Client: The target is a LysR substrate-binding domain-containing protein from Pseudomonadota.

Target sequence: MRLHPQIKIHISLTDSLVSLIDDHIDLAIRMGRLQSSSLVSRKLCDLQRLIVAAPSYVARFGTPATPQDLAAHNCLEWQGDHDQLNHWKFNIDGAEVEFIAQGNFRSSNGLTLFAMCTEGVGVMRMAEHMALPAIRAGRLVRLLTAFEPRDQTAIHALFRPERRLLPRVRNFVDYLAALFQHPPWLADE

Starting nanobody, numbered sequentially: QVQLVESGGGLVQAGGSLRLSCAASGSIISTGTHGWYRQAPGKERELVAAITIMGRTKYADSVKGRFTISRDNAKNTVYLQMNSLKPEDTAVYYCNFKHLFRWLSSGDERDYWGKGTPVTVSS

Predicted structure:
Amino acid sequence: MRLHPQIKIHISLTDSLVSLIDDHIDLAIRMGRLQSSSLVSRKLCDLQRLIVAAPSYVARFGTPATPQDLAAHNCLEWQGDHDQLNHWKFNIDGAEVEFIAQGNFRSSNGLTLFAMCTEGVGVMRMAEHMALPAIRAGRLVRLLTAFEPRDQTAIHALFRPERRLLPRVRNFVDYLAALFQHPPWLADE
Amino acid sequence: QVQLVESGGGLVQAGGSLRLSCAASGSIISTGTHGWYRQAPGKERELVAAITIMGRTKYADSVKGRFTISRDNAKNTVYLQMNSLKPEDTAVYYCNFKHLFRWLSSGDERDYWGKGTPVTVSS
């Protein structure tokens, strides 16, 4: 039997802070915007967010032609500490626009929002690692593609400064960085 | 261009009721979210209630069940019915309007604020 890895890993899918010190964690993977902290960060890749809905939703309620049309659609909402995720950004003729998503369903659980989106409940702004496989499978359609901005969201490796020089931490971060040059959700490319 | 004018504030005894009104003097009120905020002395401004273009409402936990926000699009007016008032509800109450869209590179203002109407709840 091989010895257990000496690295504790935490994966965060939100902007919520996790204390590495209190959890005995050497390395964390975060998806979202970085907050100011004493942690060292290394960007692994960008992560685009897409506007999507089920084919059944658009068949029933129509396809929005512009971001302004979203005011008449059921936009799935994040609840609680993720409220900034309800601010959907678009590029309209070179100008940056922010839309506040409003609808009849909200959750703090991303898998629940994904399930509701694929069941045709509403429109969602969904991270590409979830959206692209579902689009390829025909469960979701990509909307408003002409208005997509470059996504500023990224996946980061976070670690305590005193762990930066540990060879096992460095080697694992380098391995992750290489892996994320070809993200698994883009595998059919 | 859009002006928000609050009315209906004043002095009331604990347990009493007040109805605040916010009249808009411009763009159609149904193009965004209306809210009531309050600021007590020494505290930050906080959301009290909001109503979306779809008519859905949101309330601060401290007022839920006692306050009701409503909207009359024909009169371009938003109301806050405040029942079972408590001394801790004492604050200046501000009407707010937010457009659903904000043009981040232009002078378009997404937020509009009234001047505020004071509410004092005596024990």
């Amino acid at each position: 039997m091989r010895l257990h890895p000496q690295i504790k890993i935490h994966i965060s899918l939100t902007d919520s802070l996790v204390s590495l010190i209190d959890d005995h964690i050497d390395l964390a993977i975060r998806m979202g915007r970085l907050q100011s902290s004493s942690l060292v960060s290394r960007k692994l890749c960008d992560l685009q967010r897409l506007i999507v809905a089920a084919p059944s939703y658009v068949a029933r309620f129509g396809t929005p032609a512009t971001p302004q049309d979203l005011a008449a659609h059921n936009c799935l909402e994040w609840q609680g500490d993720h409220d900034q995720l309800n601010h959907w950004k678009f590029n309209i003729d070179g100008a940056e626009v922010e839309f506040i998503a409003q609808g009849n369903f909200r959750s703090s659980n991303g898998l629940t929002l994904f399930a509701m989106c694929t069941e045709g409940v509403g429109v969602m702004r969904m991270a590409e690692h979830m959206a692209l496989p579902a689009i390829r499978a025909g469960r979701l359609v990509r909307l408003l593609t002409a208005f997509e901005p470059r996504d500023q969201t990224a996946i980061h490796a976070l670690f305590r400064p005193e762990r930066r020089l540990l060879p096992r931490v460095r080697n694992f971060v380098d391995y992750l960085a290489a892996l994320f040059q070809h993200p698994p959700w883009l595998a059919d490319e | 261009q859009v002006q928000l004018v609050e009315s209906g504030g004043g002095l009331v005894q604990a347990g009493g009721s007040l109805r605040l009104s916010c009249a808009a003097s411009g763009s159609i009120i149904s193009t965004g979210t209306h809210g009531w905020y309050r600021q007590a002395p020494g505290k930050e401004r906080e959301l009290v209630a909001a109503i979306t273009i779809m008519g859905r409402t949101k309330y601060a936990d401290s007022v839920k069940g006692r306050f009701t926000i409503s909207r009359d699009n024909a009169k371009n007016t938003v109301y806050l019915q405040m029942n079972s008032l408590k001394p801790e509800d004492t604050a200046v109450y501000y009407c707010n309007f937010k457009h659903l869209f904000r043009w981040l590179s232009s002078g378009d203002e997404r937020d509009y604020w009234g001047k505020g109407t004071p509410v004092t709840v005596s024990s």

Consultant: All structures here are predicted, and every verdict on binding is computed from them rather than measured.

Client: What happens in the first trial, with binder swaps I53T and S105D?

Consultant: I53, in CDR2, rests against target A71, while S105, in CDR3, only grazes target A95 and E96. The pair ranks better and becomes the running best. T53 hydrogen-bonds to target Q102 and the A71 backbone, while D105 stays marginal. Threonine's hydroxyl is the likelier cause, though neither swap is tested alone.

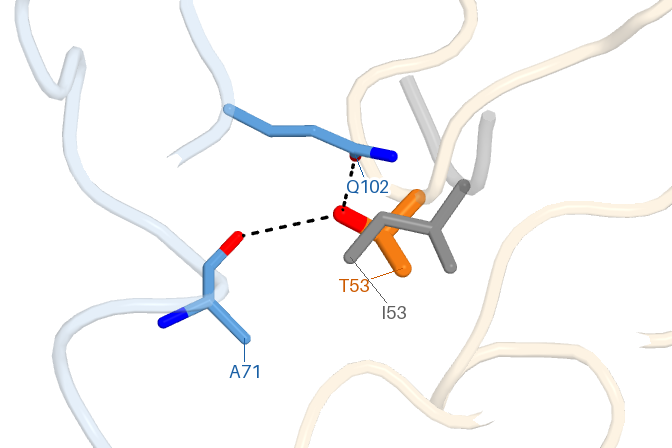
I53T beside target A71 and Q102, with the old side chain gray, the new one orange and target residues blue. These views use one predicted model apiece and draw its polar contacts as dashes; the description keeps to bonds found in a majority of the models.

Client: What about R102I with W103V, in CDR3?

Consultant: R102 has a salt bridge and a backbone hydrogen bond with target E98, and W103 covers target I92, A95 and V97. The ranking hardly moves, so neither is kept. I102 retains the backbone bond, while V103 makes little contact. The salt bridge and large ring may both be dispensable.

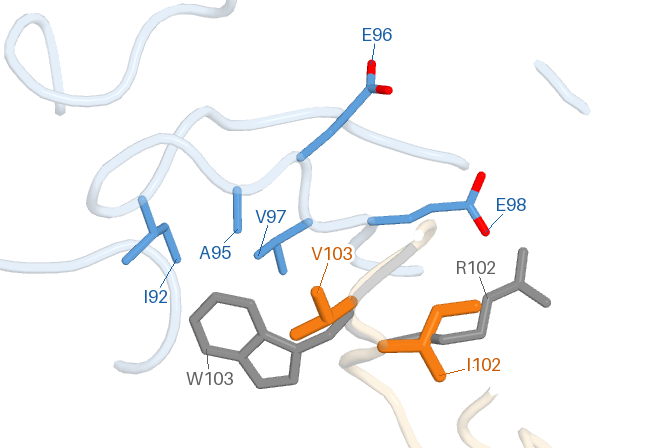
W103V and R102I with target I92 and A95 through E98.

Client: And M54L, in CDR2?

Consultant: M54 lies against target A72. The calculation is indifferent, and methionine stays. Leucine, similarly hydrophobic, makes the same contact.

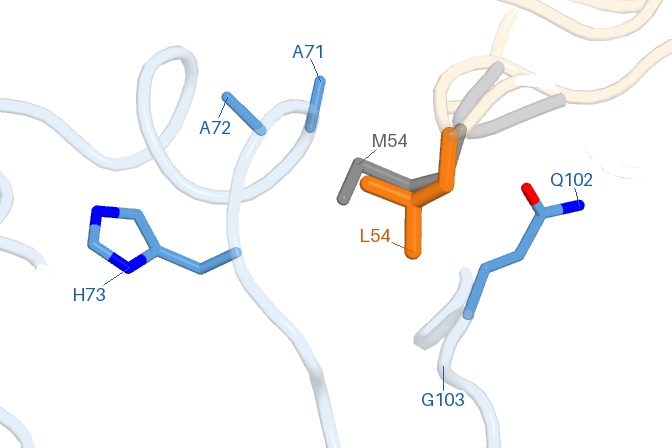
M54L near target A71, A72, H73, Q102 and G103.

Client: How does K98F fare?

Consultant: K98, in CDR3, has no consistent contact with the target. The swap is predicted to strengthen binding and joins the running best. F98 meets target I100, probably giving that hydrophobic side chain a better partner than a charged lysine.

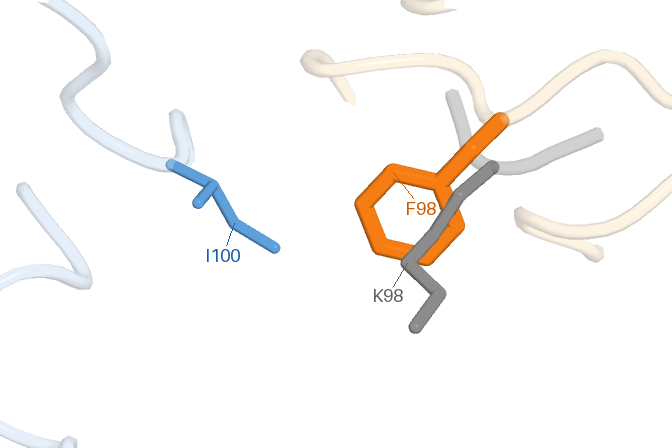
K98F next to target I100.

Client: What does M54L do on this background?

Consultant: M54 now touches both A72 and H73 of the target. This time leucine ranks better and is kept. It touches the same residues, so the contacts don't explain why the two trials differ.

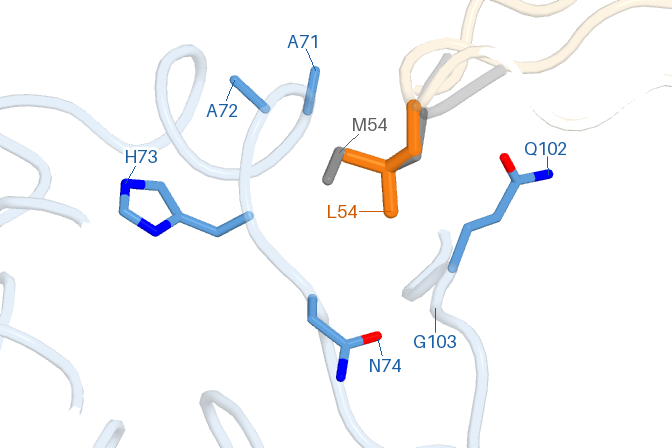
M54L with target A71 through N74, Q102 and G103.

Client: What about T53L?

Consultant: T53 sits against target A71 and hydrogen-bonds to its backbone. Leucine ranks far worse and is dropped. No reliable binding pose emerges, so there are no new contacts to read. Losing the hydroxyl may be only part of the problem, since the starting isoleucine also lacks one. Leucine's different branching may fit poorly.

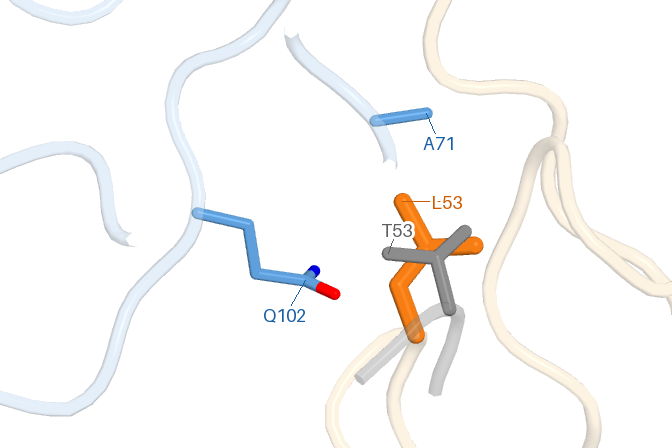
T53L beside target A71 and Q102.

Client: Next is T31L with W103R.

Consultant: T31, in CDR1, contacts target A71, and W103 leans on target V97. Together the swaps are predicted to stabilize the complex, and both carry forward. L31 reaches target Q68, R103 only skims target A95, E96 and V97, and binder L54 picks up target N74. Leucine's reach or arginine's charge near acidic E96 could help, but their shares can't be separated.

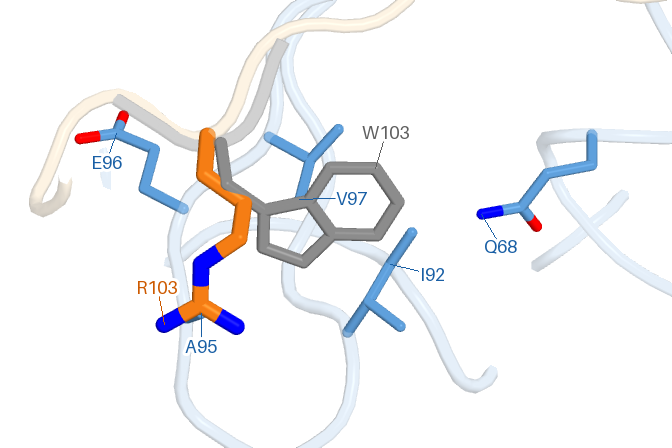
W103R with target Q68, I92, A95, E96 and V97.

Client: Does D108E change anything?

Consultant: D108, in CDR3, makes no lasting target contact. Predicted binding is essentially unchanged, and aspartate remains. Glutamate keeps the charge and, despite its extra length, finds no partner either.

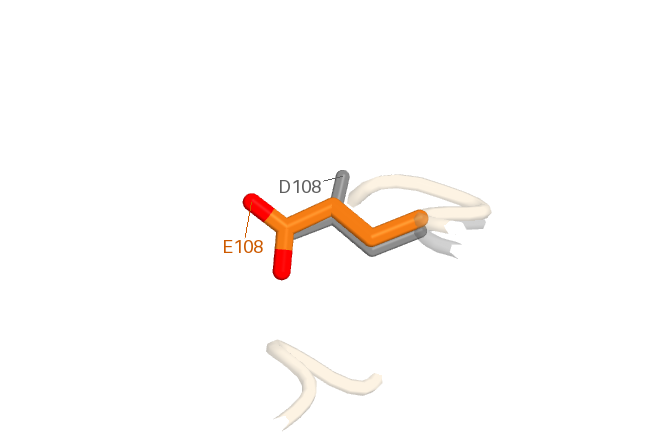
D108E, with no target residue close enough to draw.

Client: And R102Y together with R103W?

Consultant: R102 holds target E98 by backbone bond and salt bridge, while R103 brushes target A95 through V97. The calculation strongly disfavors the pair and yields no trustworthy pose, so both arginines stay. Earlier designs accommodate W103, which casts suspicion on the tyrosine or the combination.

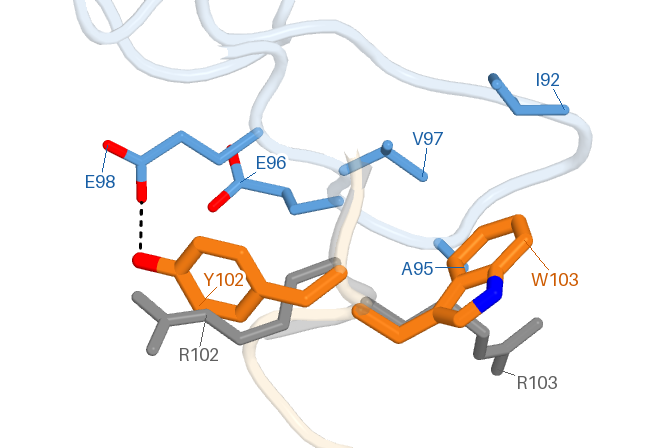
R102Y and R103W with target I92 and A95 through E98.

Client: How about T33V with L100I?

Consultant: T33, in CDR1, lightly touches target Q102. L100, in CDR3, nestles against target F99 and Q102 and shares a backbone hydrogen bond with target I100. The pair is predicted to weaken binding sharply and is discarded. V33 stays marginal, and the new isoleucine keeps leucine's contacts and adds target A71. However, binder T53 stops resting against A71, and L54 loses target N74. Branching close to the backbone might displace CDR2, though the lost hydroxyl at 33 could also matter.

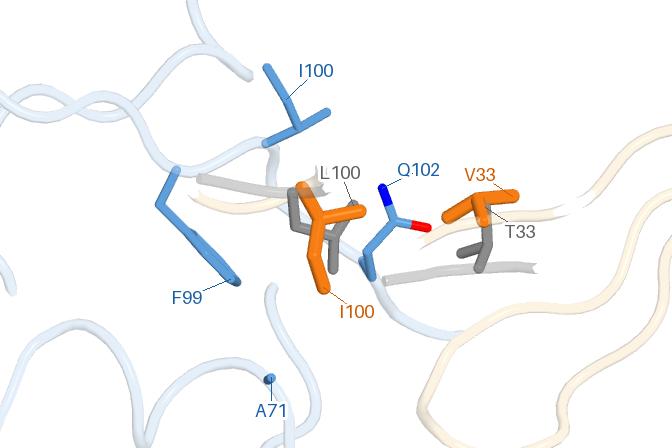
L100I and T33V with target A71, F99, I100 and Q102.

Client: What does R103L do alone?

Consultant: R103 sits at the fringe of target A95, E96 and V97. Leucine ranks worse, so arginine stays. The contacts remain just as faint and don't explain the drop. Longer-range attraction between arginine and the acidic target strand is one possibility.

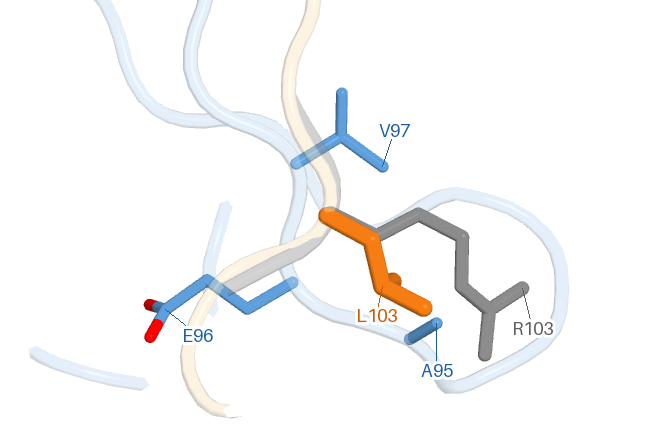
R103L beside target A95, E96 and V97.

Client: Next, T53S and L100T?

Consultant: T53 touches target A71 and bonds to its backbone, while L100 lies against target F99 and Q102 and bonds to the target I100 backbone. These swaps are predicted to diminish binding greatly, and neither is kept. S53 preserves the A71 contacts and adds a hydrogen bond to Q102. T100 retains the backbone bond and F99 but loses Q102. I suspect the smaller, polar threonine fills leucine's space poorly, though serine may share the blame.

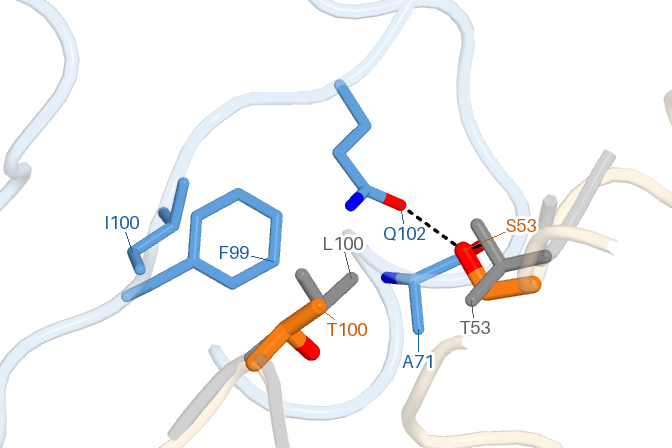
L100T and T53S with target A71, F99, I100 and Q102.

Client: What about R102Y by itself?

Consultant: R102 makes its salt bridge and backbone bond to target E98. Tyrosine is predicted to destabilize the complex severely and is rejected. It keeps the backbone bond, and its side chain touches and hydrogen-bonds to E98, but the salt bridge goes, as does binder R110's bond to the E98 backbone. Since isoleucine is tolerated in an earlier pair, lost charge alone seems insufficient. The ring may disturb the neighboring contacts.

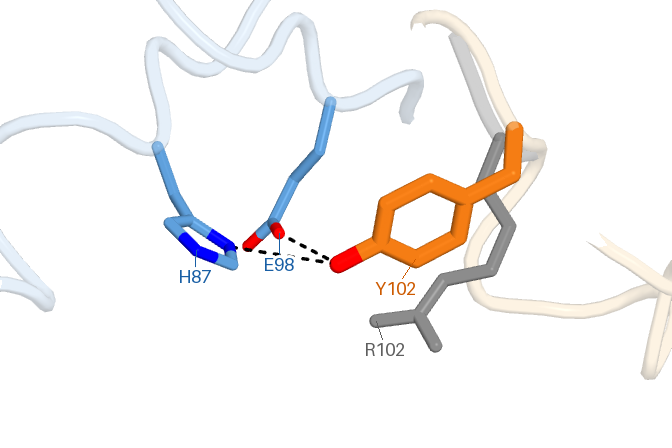
R102Y with target H87 and E98.

Client: And R102K with R103Y?

Consultant: R102 again grips target E98, and R103 hovers by target A95 through V97. This pair ranks about level with the running best, which stands. K102 keeps the backbone bond without the salt bridge, Y103 settles against A95 and V97, and binder T33 gains a hydrogen bond to target Q102. Gains and losses may cancel.

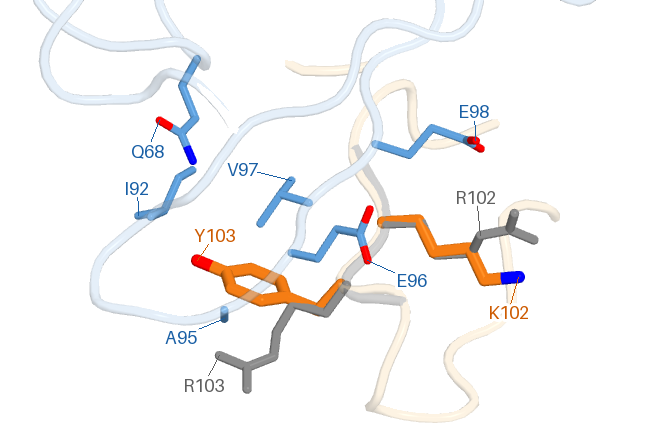
R103Y and R102K with target Q68, I92 and A95 through E98.

Client: How does E109D do?

Consultant: E109, in CDR3, has no stable partner on the target. The calculation shows no real preference, so glutamate stays. The shorter aspartate has no partner either, and binder L54 loses target N74 at no apparent cost.

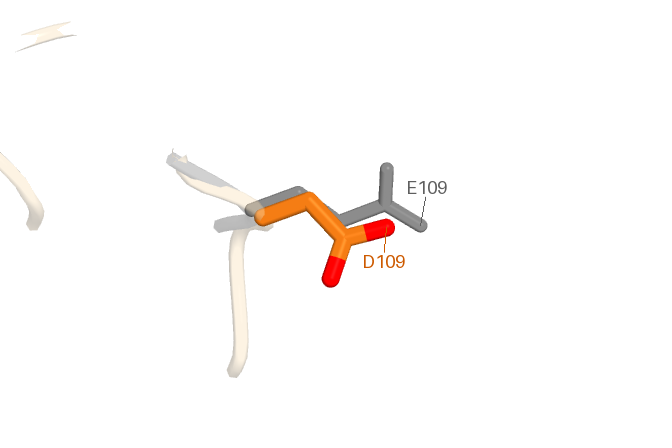
E109D, with no target residue near enough to show.

Client: What about I28S with G55D?

Consultant: Neither I28 in CDR1 nor G55 in CDR2 engages the target consistently. The pair is predicted to boost binding and enters the running best. The new residues don't engage it either, and binder L54 loses target N74, so the contacts leave this gain unexplained.

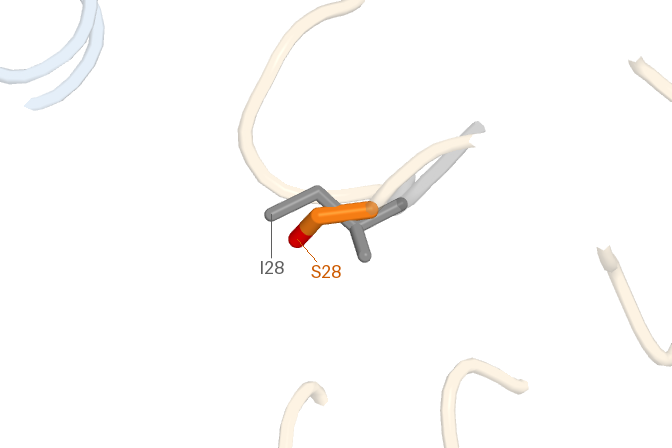
I28S, with no target residue within drawing range.

Client: Which design comes out best overall?

Consultant: That last one, carrying I28S, T31L, I53T, M54L, G55D, K98F, W103R and S105D. It ranks far better than the start, and its interface is predicted with confidence.

Final sequence: QVQLVESGGGLVQAGGSLRLSCAASGSSISLGTHGWYRQAPGKERELVAAITTLDRTKYADSVKGRFTISRDNAKNTVYLQMNSLKPEDTAVYYCNFFHLFRRLDSGDERDYWGKGTPVTVSS

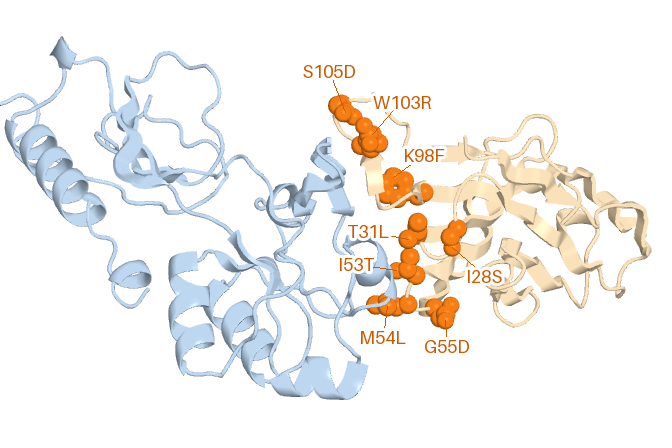
The final complex, with the target pale blue, the binder pale orange and side chains that differ from the start as orange spheres.

Client: So what does this target want from a binder?

Consultant: The predictions favor a CDR3 that pairs with the target's strand, with backbone bonds from binder L100, R102 and L104 to target I100, E98 and E96, respectively. Hydrophobic side chains surround that pairing: binder F98 on target I100, L100 on target F99 and Q102, and F101 on target P67, Q68, V97 and F99. Binder R102 and R110 form salt bridges with target E98, though R102's appears replaceable. F101, L104 and R110 are never varied, so only their contacts support them.

Beside the strand, the calculation favors a small hydroxyl-bearing threonine at binder 53 for the target A71 backbone, leucine at 54 against target A72 and H73, and, less certainly, leucine at 31 against target Q68. Arginine is preferred to leucine at binder 103, while conservative acidic swaps at 108 and 109 make little difference.

The predictions argue against leucine at binder 53 and tyrosine at 102. Isoleucine and threonine at binder 100 also look risky, although each appears only alongside another swap.